A nanobody against Roseimicrobium thioredoxin

The binder covers a patch of Roseimicrobium thioredoxin made mostly of loops, where acidic and basic side chains lie among nonpolar ones. All structures and binding outcomes here come from computation, not measurement.

Target: MITITDANFEAEVSDSSLPVIVDVWGDHCGSCRAMEPVLKQIATEREGQLKLCKLNLYDAPATGLRFNIRALPTFLFFKEGELVGRHSGTISKDGLLRVGGLL

Starting nanobody: QVQLVESGGGLVQAGGSLRLSCAASGFTFGTYIMRWYRQAPGKEREWVAAIVSRDGNTYYADSVKGRFTISRDNAKNTVYLQMNSLKPEDTAVYYCNVHVLGRGDILEDYWGQGTQVTVSA

Co-folded model of the target and the binder:
């Protein structure tokens, strides 16, 4: 999984040739920790098919403002640099992939 | 519980300077984002500047870059906005905001009452 900040967001997300899932998380977030096993499973099963990125809100407040992040975790789904879906809170693996149109 | 109190607004001539203060209380010092917003008459509230508690990094809207500086005094739990080279278009009510992770991992916004800044030609 790739770590992103305000500095590399365009290069890793907007310019990606693969679909991108951005996990917006933060320090002391229990729900974020609960989603780690789900994200690891997706990363293993979908290697080379999608890009999984992690963005700590406190390292990327401009991006947080841009996407109006109101809960953690928030998952943002990008295709060809466009936001095509989002989900906040915990969710099943299949549920998360369905939000992104990746099932 | 969370209280934000802005001060330092007033009337100033174009080219002048003001320093706004935002005194914060009622929340635990952890990781949070303090922001300044402004709202001119008949316009929507717009973001001006932000400072992140974790690392002290600062961020600015393009319209104020190079003229405004946000800073923080951790000992006083106070955030400042130094406004230099003021223009009539900077006339607005200025609001302090804090963005903090609350219960259930919901991000909460708290706002102050606002302080008026008026820049005369």
């Amino acid at each position: 999984m790739i770590t992103i900040t305000d500095a590399n967001f365009e290069a890793e997300v907007s310019d990606s040739s693969l679909p991108v899932i951005v996990d917006v998380w933060g320090d002391h977030c229990g729900s974020c920790r609960a989603m780690e096993p789900v994200l690891k499973q997706i990363a293993t099963e979908r290697e080379g098919q999608l890009k999984l990125c992690k963005l700590n809100l406190y390292d990327a407040p401009a991006t947080g403002l841009r996407f109006n992040i109101r809960a953690l975790p928030t998952f943002l789904f990008f295709k060809e640099g466009e936001l095509v879906g989002r989900h906040s809170g915990t969710i099943s693996k299949d549920g998360l992939l369905r939000v992104g149109g990746l099932l | 519980q969370v209280q934000l109190v802005e001060s330092g607004g007033g009337l100033v001539q174009a080219g002048g300077s003001l320093r706004l203060s935002c005194a914060a209380s009622g929340f635990t010092f952890g990781t949070y984002i303090m922001r300044w917003y402004r709202q001119a008459p008949g316009k929507e509230r717009e973001w001006v500047a932000a400072i992140v508690s974790r690392d002290g990094n600062t961020y600015y809207a393009d319209s104020v870059k190079g003229r405004f500086t946000i800073s923080r005094d951790n000992a006083k739990n106070t955030v400042y906005l130094q406004m230099n080279s003021l223009k009539p278009e900077d006339t607005a009510v200025y609001y302090c905001n804090v963005h903090v992770l609350g219960r259930g991992d919901i991000l909460e916004d708290y706002w102050g009452q606002g302080t008026q800044v008026t820049v005369s030609a």

Numbering is sequential along each chain, without an antibody scheme. Each mutant is made from and compared with the parent sequence, the best design so far, and replaces it only by doing better.

Binder D55, in CDR2, sits near a like charge, target D59. Does D55K compromise binding?

Result: Yes, predicted binding is compromised. The lysine finds no lasting partner. Removing a repulsion sounds helpful, and the contacts do not explain the loss.

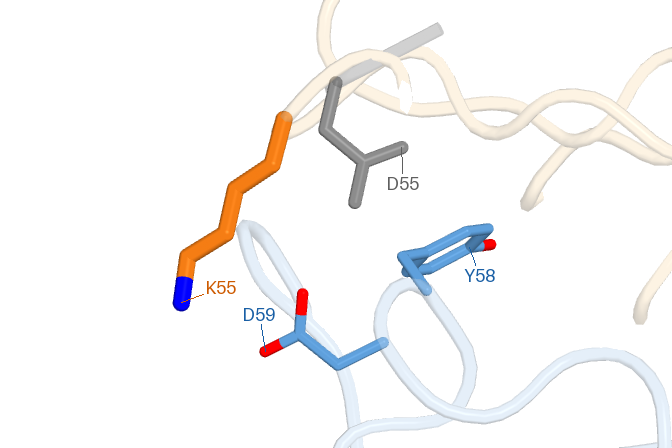
D55K near target Y58 and D59, with the old side chain gray, the new one orange and target residues blue. In every panel, a dashed line is a polar contact in that particular model; the text follows the consensus of the predictions, so the two can differ.

Binder Y32, in CDR1, grazes target Y58. We need a binder at least as good as the parent sequence. Does Y32S clear that bar?

Result: No, it is predicted to fall short. Serine makes no stable contact, and binder T31 and V52 both lose target Y58. The ring may help position its neighbors.

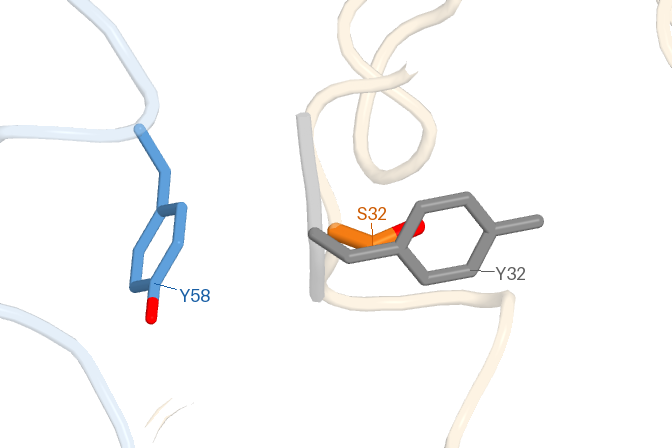
Y32S beside target Y58.

Binder I33, in CDR1, rests against target Y58 and P61. Is I33E a neutral change?

Result: No, it is predicted to be severely detrimental, with no reliable bound structure. Burying a charge against two rings is probably costly.

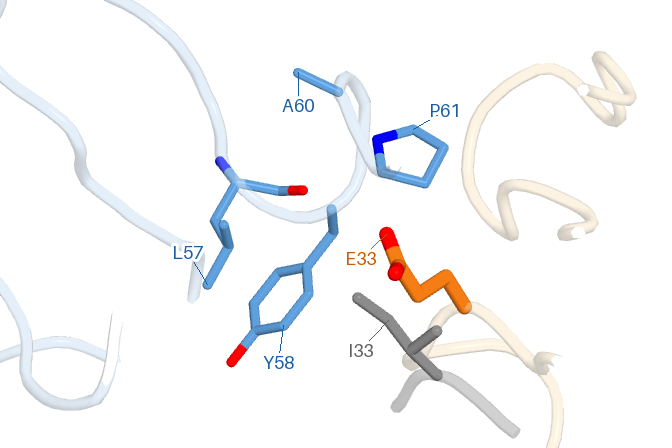
I33E with target L57, Y58, A60 and P61.

Binder V52, in CDR2, shares target Y58 and P61 with I33. Should the I33T, V52I mutant bind worse than the parent sequence?

Result: Yes, it should bind worse. T33 hydrogen-bonds to the target Y58 backbone and I52 meets D59 and P61, but binder W47 loses target L65, and binder L107 loses A71 and L72. The new bond may not repay the lost packing, though neither substitution can be singled out.

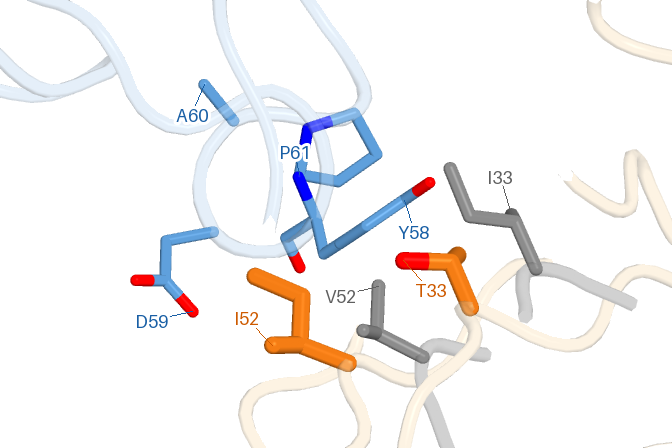
I33T and V52I with target Y58, D59, A60 and P61.

Binder I106, in CDR3, only brushes target R70 and A71. Does I106E compromise binding?

Result: Yes, badly, in the prediction. No dependable pose emerges, despite the nearby arginine. Isoleucine may matter more to the loop's shape than its light contacts suggest.

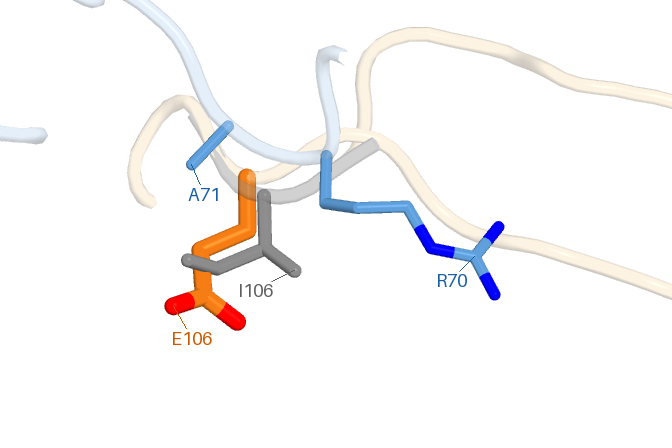
I106E near target R70 and A71.

Binder R35, in CDR1, lies against target L65, and L101, in CDR3, against C29 and L72. Does R35P with L101V at least match the parent sequence?

Result: No, predicted binding falls short. P35 keeps target L65, while V101 moves to Y58. Some packing appears elsewhere, but binder D105 and L107 lose their backbone hydrogen bonds to target L72 and R70, a plausible cost of the pair.

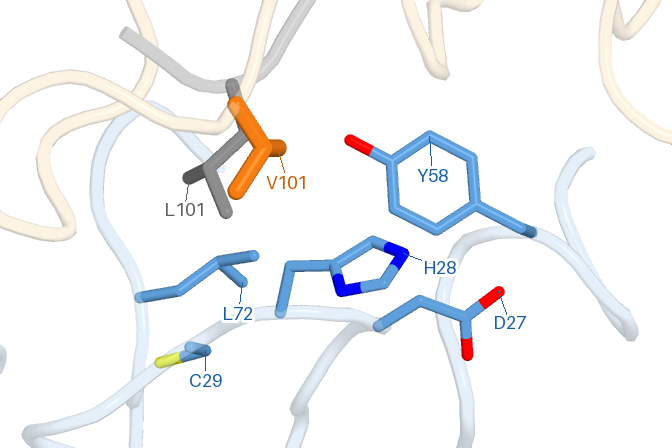
L101V with target C29, Y58 and L72.

Binder E108, in CDR3, has no consistent contact with the target. Is E108V neutral?

Result: No, it is predicted to be beneficial, and it enters the parent sequence. Valine has no steady partner either, so contacts cannot explain the gain. A β-branched residue might favor an extended loop.

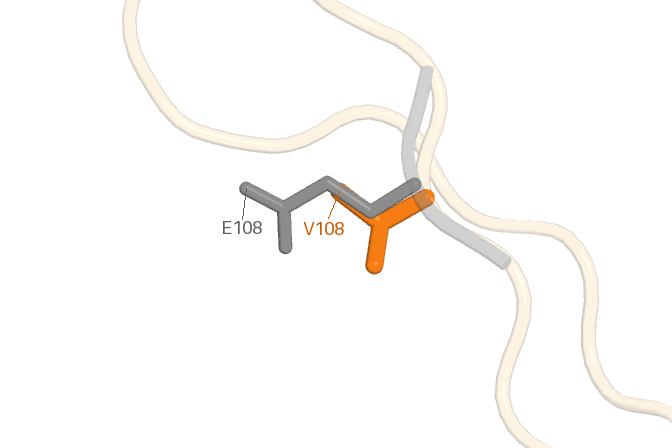
E108V, with no target residue close enough to draw.

Binder T31, in CDR1, leans on target Y58, and L101 on C29 and L72. Should T31L with L101S bind worse?

Result: Yes, worse than the parent sequence is the prediction. L31 lies against target D27, and S101 hydrogen-bonds to Y58. Together they trade away nonpolar contacts, which may account for the decline.

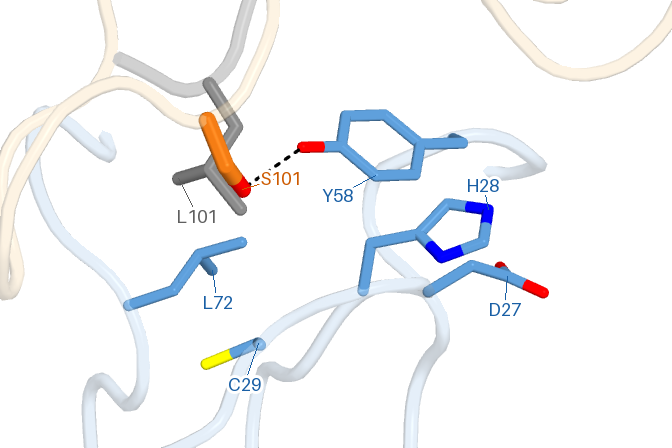
L101S with target C29, Y58 and L72.

Return to binder I106, at the fringe of target R70 and A71. Does I106G compromise binding?

Result: Yes, the predicted loss is large, and the binder has no trustworthy placement. Glycine adds no charge, so losing the isoleucine itself seems to matter, perhaps by loosening CDR3.

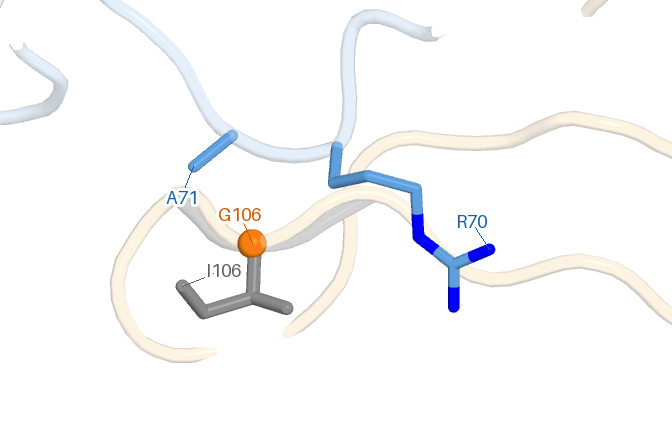
I106G near target R70 and A71.

Take the same lightly contacting isoleucine. Is I106D at least as good as the parent sequence?

Result: No, it is computed to fall far short. Aspartate still skims target R70 and A71, and binder T31 gains a hydrogen bond to target D27, so contacts offer no explanation. All three replacements remove a bulky hydrophobic side chain, which may support the loop.

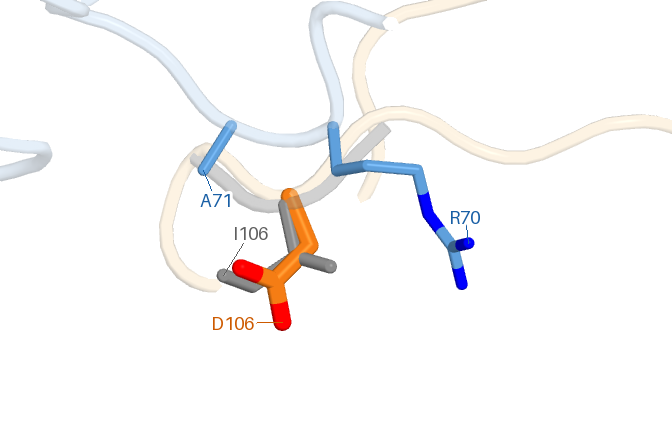
I106D near target R70 and A71.

In CDR1, binder G30 has no regular partner, and I33 now rests on target Y58 alone. Is G30S with I33V neutral?

Result: No, the pair is predicted to help, and both join the parent sequence. S30 stays free of the target, while V33 reaches both Y58 and P61. Valine may fit more snugly, or serine may steady the loop; the two are not tested apart.

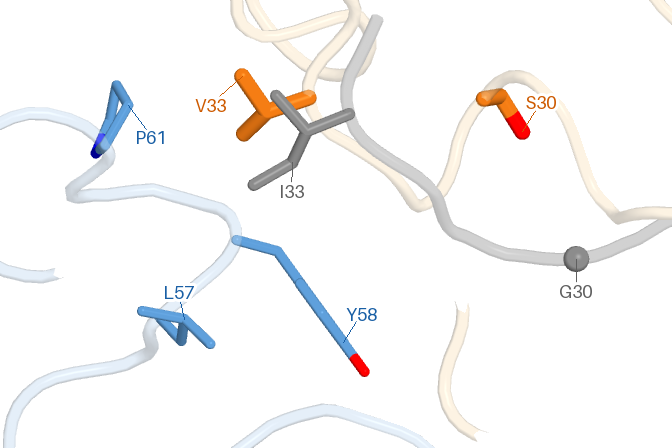
G30S and I33V with target L57, Y58 and P61.

Binder R54, in CDR2, forms salt bridges with target D27 and D59. Binder D105, in CDR3, touches target C29, hydrogen-bonds to S31 and pairs backbones with L72. Should R54H with D105M bind worse?

Result: Yes, it should bind far worse, and no convincing complex forms. Histidine is shorter than arginine and mostly uncharged, so lost salt bridges are a likely cause, though methionine may contribute.

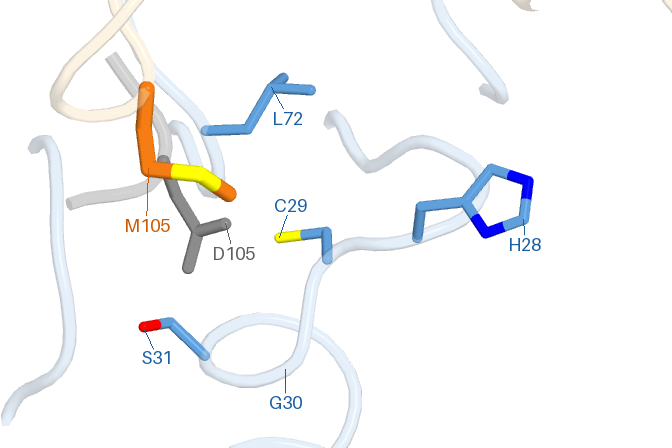
D105M with target C29, S31 and L72.

Binder V33 sits on target Y58 and P61. Binder Y59, in CDR2, also covers P61 and hydrogen-bonds to target D6. Does V33T with Y59R compromise binding?

Result: Yes, predicted binding suffers greatly, leaving the pose uncertain. Both substitutions make the surface facing target P61 more polar, which probably suits proline poorly.

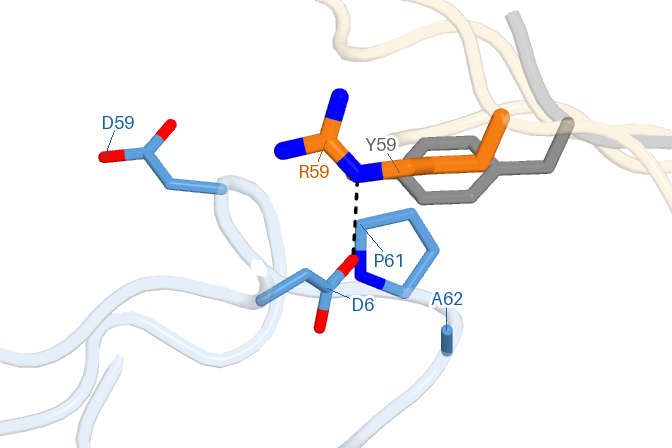
Y59R with target D6, P61 and A62.

Binder H99, in CDR3, has no firm contact, while D105 engages target C29, S31 and L72. Does H99F with D105Y at least match the parent sequence?

Result: Yes, and it is predicted to surpass it, becoming the new parent sequence. F99 lies against target R70. Y105 gives up C29 and S31 for A71, S88 and G89, keeping the backbone bond to L72. Binder T31 shifts from target Y58 to D27, L101 loses L72, and Y59 adds packing against D6 and A62. The two rings probably bury more surface, but the credit cannot be divided.

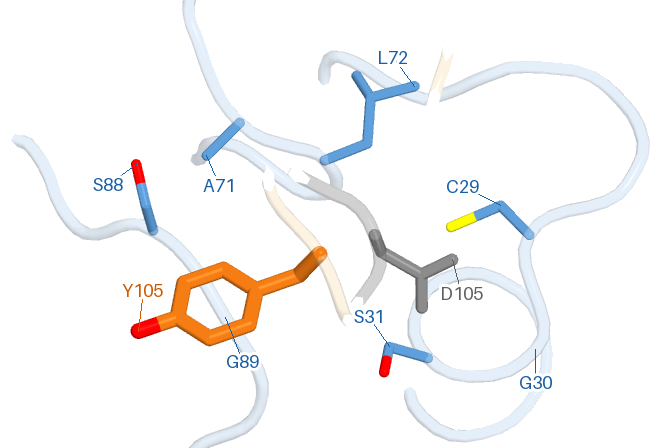
D105Y with target S31, A71, L72, S88 and G89.

Binder R54 still bridges target D27 and D59, and Y105 covers A71, S88 and G89. Is R54S with Y105F neutral?

Result: No, it is predicted to be very damaging, with no credible docked arrangement. Phenylalanine keeps the ring, whereas serine cannot form salt bridges. Suspicion again falls on losing R54, although it is never changed alone.

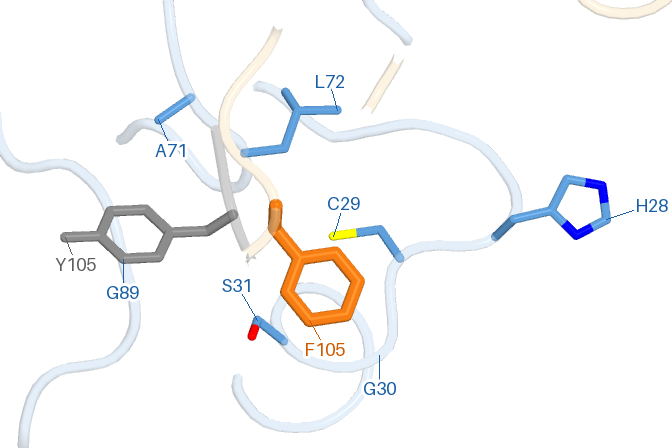
Y105F with target C29, A71, L72 and G89.

Binder V52 now contacts target D59 and P61, and F99 contacts R70. Should V52S with F99Q bind worse?

Result: Yes, it should bind far worse. S52 only grazes target Y58 and D59, and Q99 only Y58 and I69. Binder L101 loses a backbone hydrogen bond to target Y58. New hydrogen bonds from binder T31 and S53 apparently cannot replace the nonpolar packing.

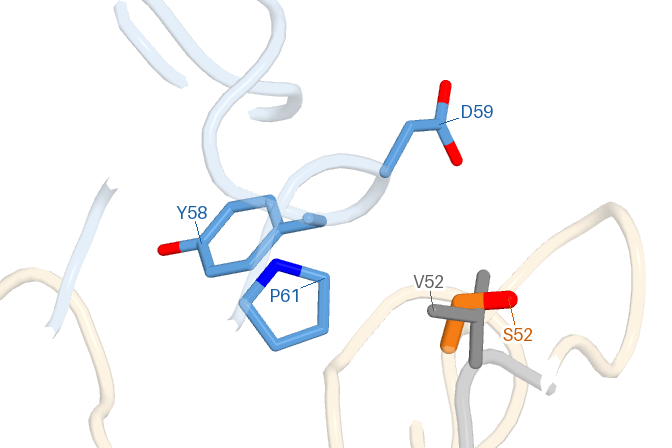
V52S with target Y58, D59 and P61.

Start again from binder V52, against target D59 and P61, and F99, against R70. Does V52I with F99L compromise binding?

Result: No, predicted binding is about the same, so the parent sequence stays. I52 keeps both contacts, and L99 lightly touches target L57, Y58, I69 and R70. Beside the previous mutant, this suggests that hydrophobic character matters more here than exact shape.

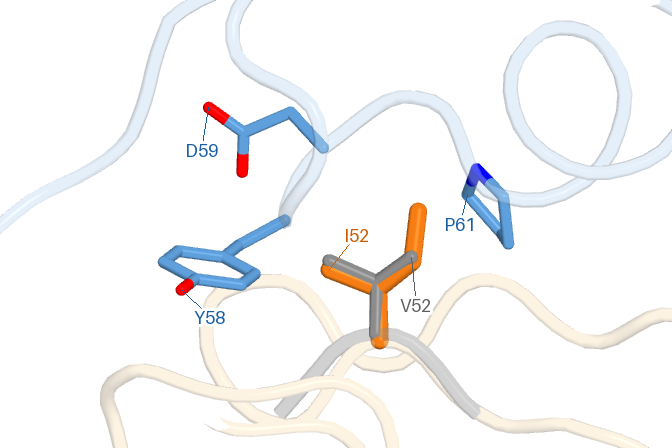
V52I with target Y58, D59 and P61.

Binder T31 rests against target D27, while L101 touches C29 and makes a backbone hydrogen bond to Y58. Does T31R with L101G at least match the parent sequence?

Result: No, it is predicted to fall far short, and its position on the target is unresolved. Glycine may remove packing and loosen CDR3, or arginine may crowd the site.

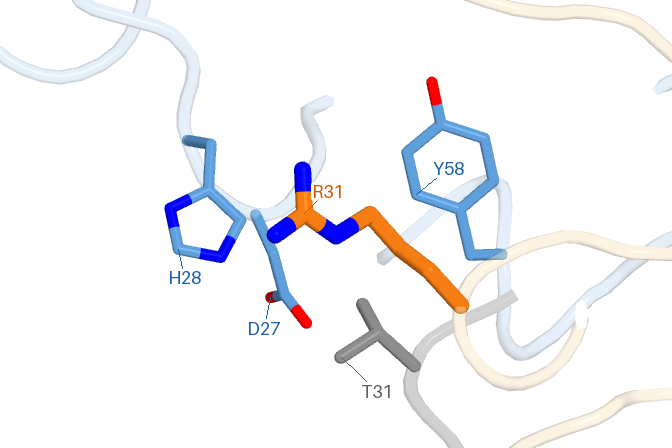
T31R with target D27, H28 and Y58.

The best design overall carries G30S, I33V, H99F, D105Y and E108V. It is predicted to bind far better than the starting nanobody, with a confidently modelled interface.

Final nanobody: QVQLVESGGGLVQAGGSLRLSCAASGFTFSTYVMRWYRQAPGKEREWVAAIVSRDGNTYYADSVKGRFTISRDNAKNTVYLQMNSLKPEDTAVYYCNVFVLGRGYILVDYWGQGTQVTVSA

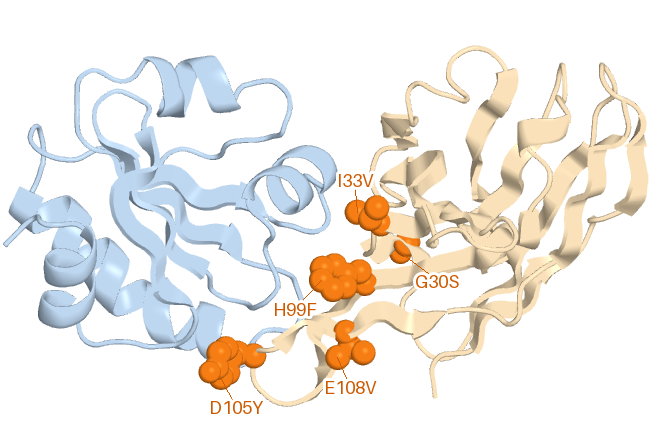
The final complex, with the target pale blue, the binder pale orange and side chains that differ from the start as orange spheres.

What, then, does this target want? Around its Y58 and P61, the predictions favor compact hydrophobic residues at binder 33 and 52, flanked by tyrosines at 32 and 59. Its D27 and D59 appear to want the arginine at binder 54.

Along target I69 to L72, the models favor a CDR3 that bonds backbone to backbone through positions 105 and 107. The best design has tyrosine at 105, phenylalanine at 99 and leucine at 101 against target C29. Binder L107 and D109, never varied, supply broad packing and a salt bridge to target R70. Isoleucine at 106 and valine at 108 are favored despite little or no contact.

The predictions argue against polar residues at 33, at 52 and 99 together, or at 106, and against glycine at 106 or shrinking L101, though several of these lessons rest on paired substitutions. They also discourage adding a charge merely because an opposite one lies nearby.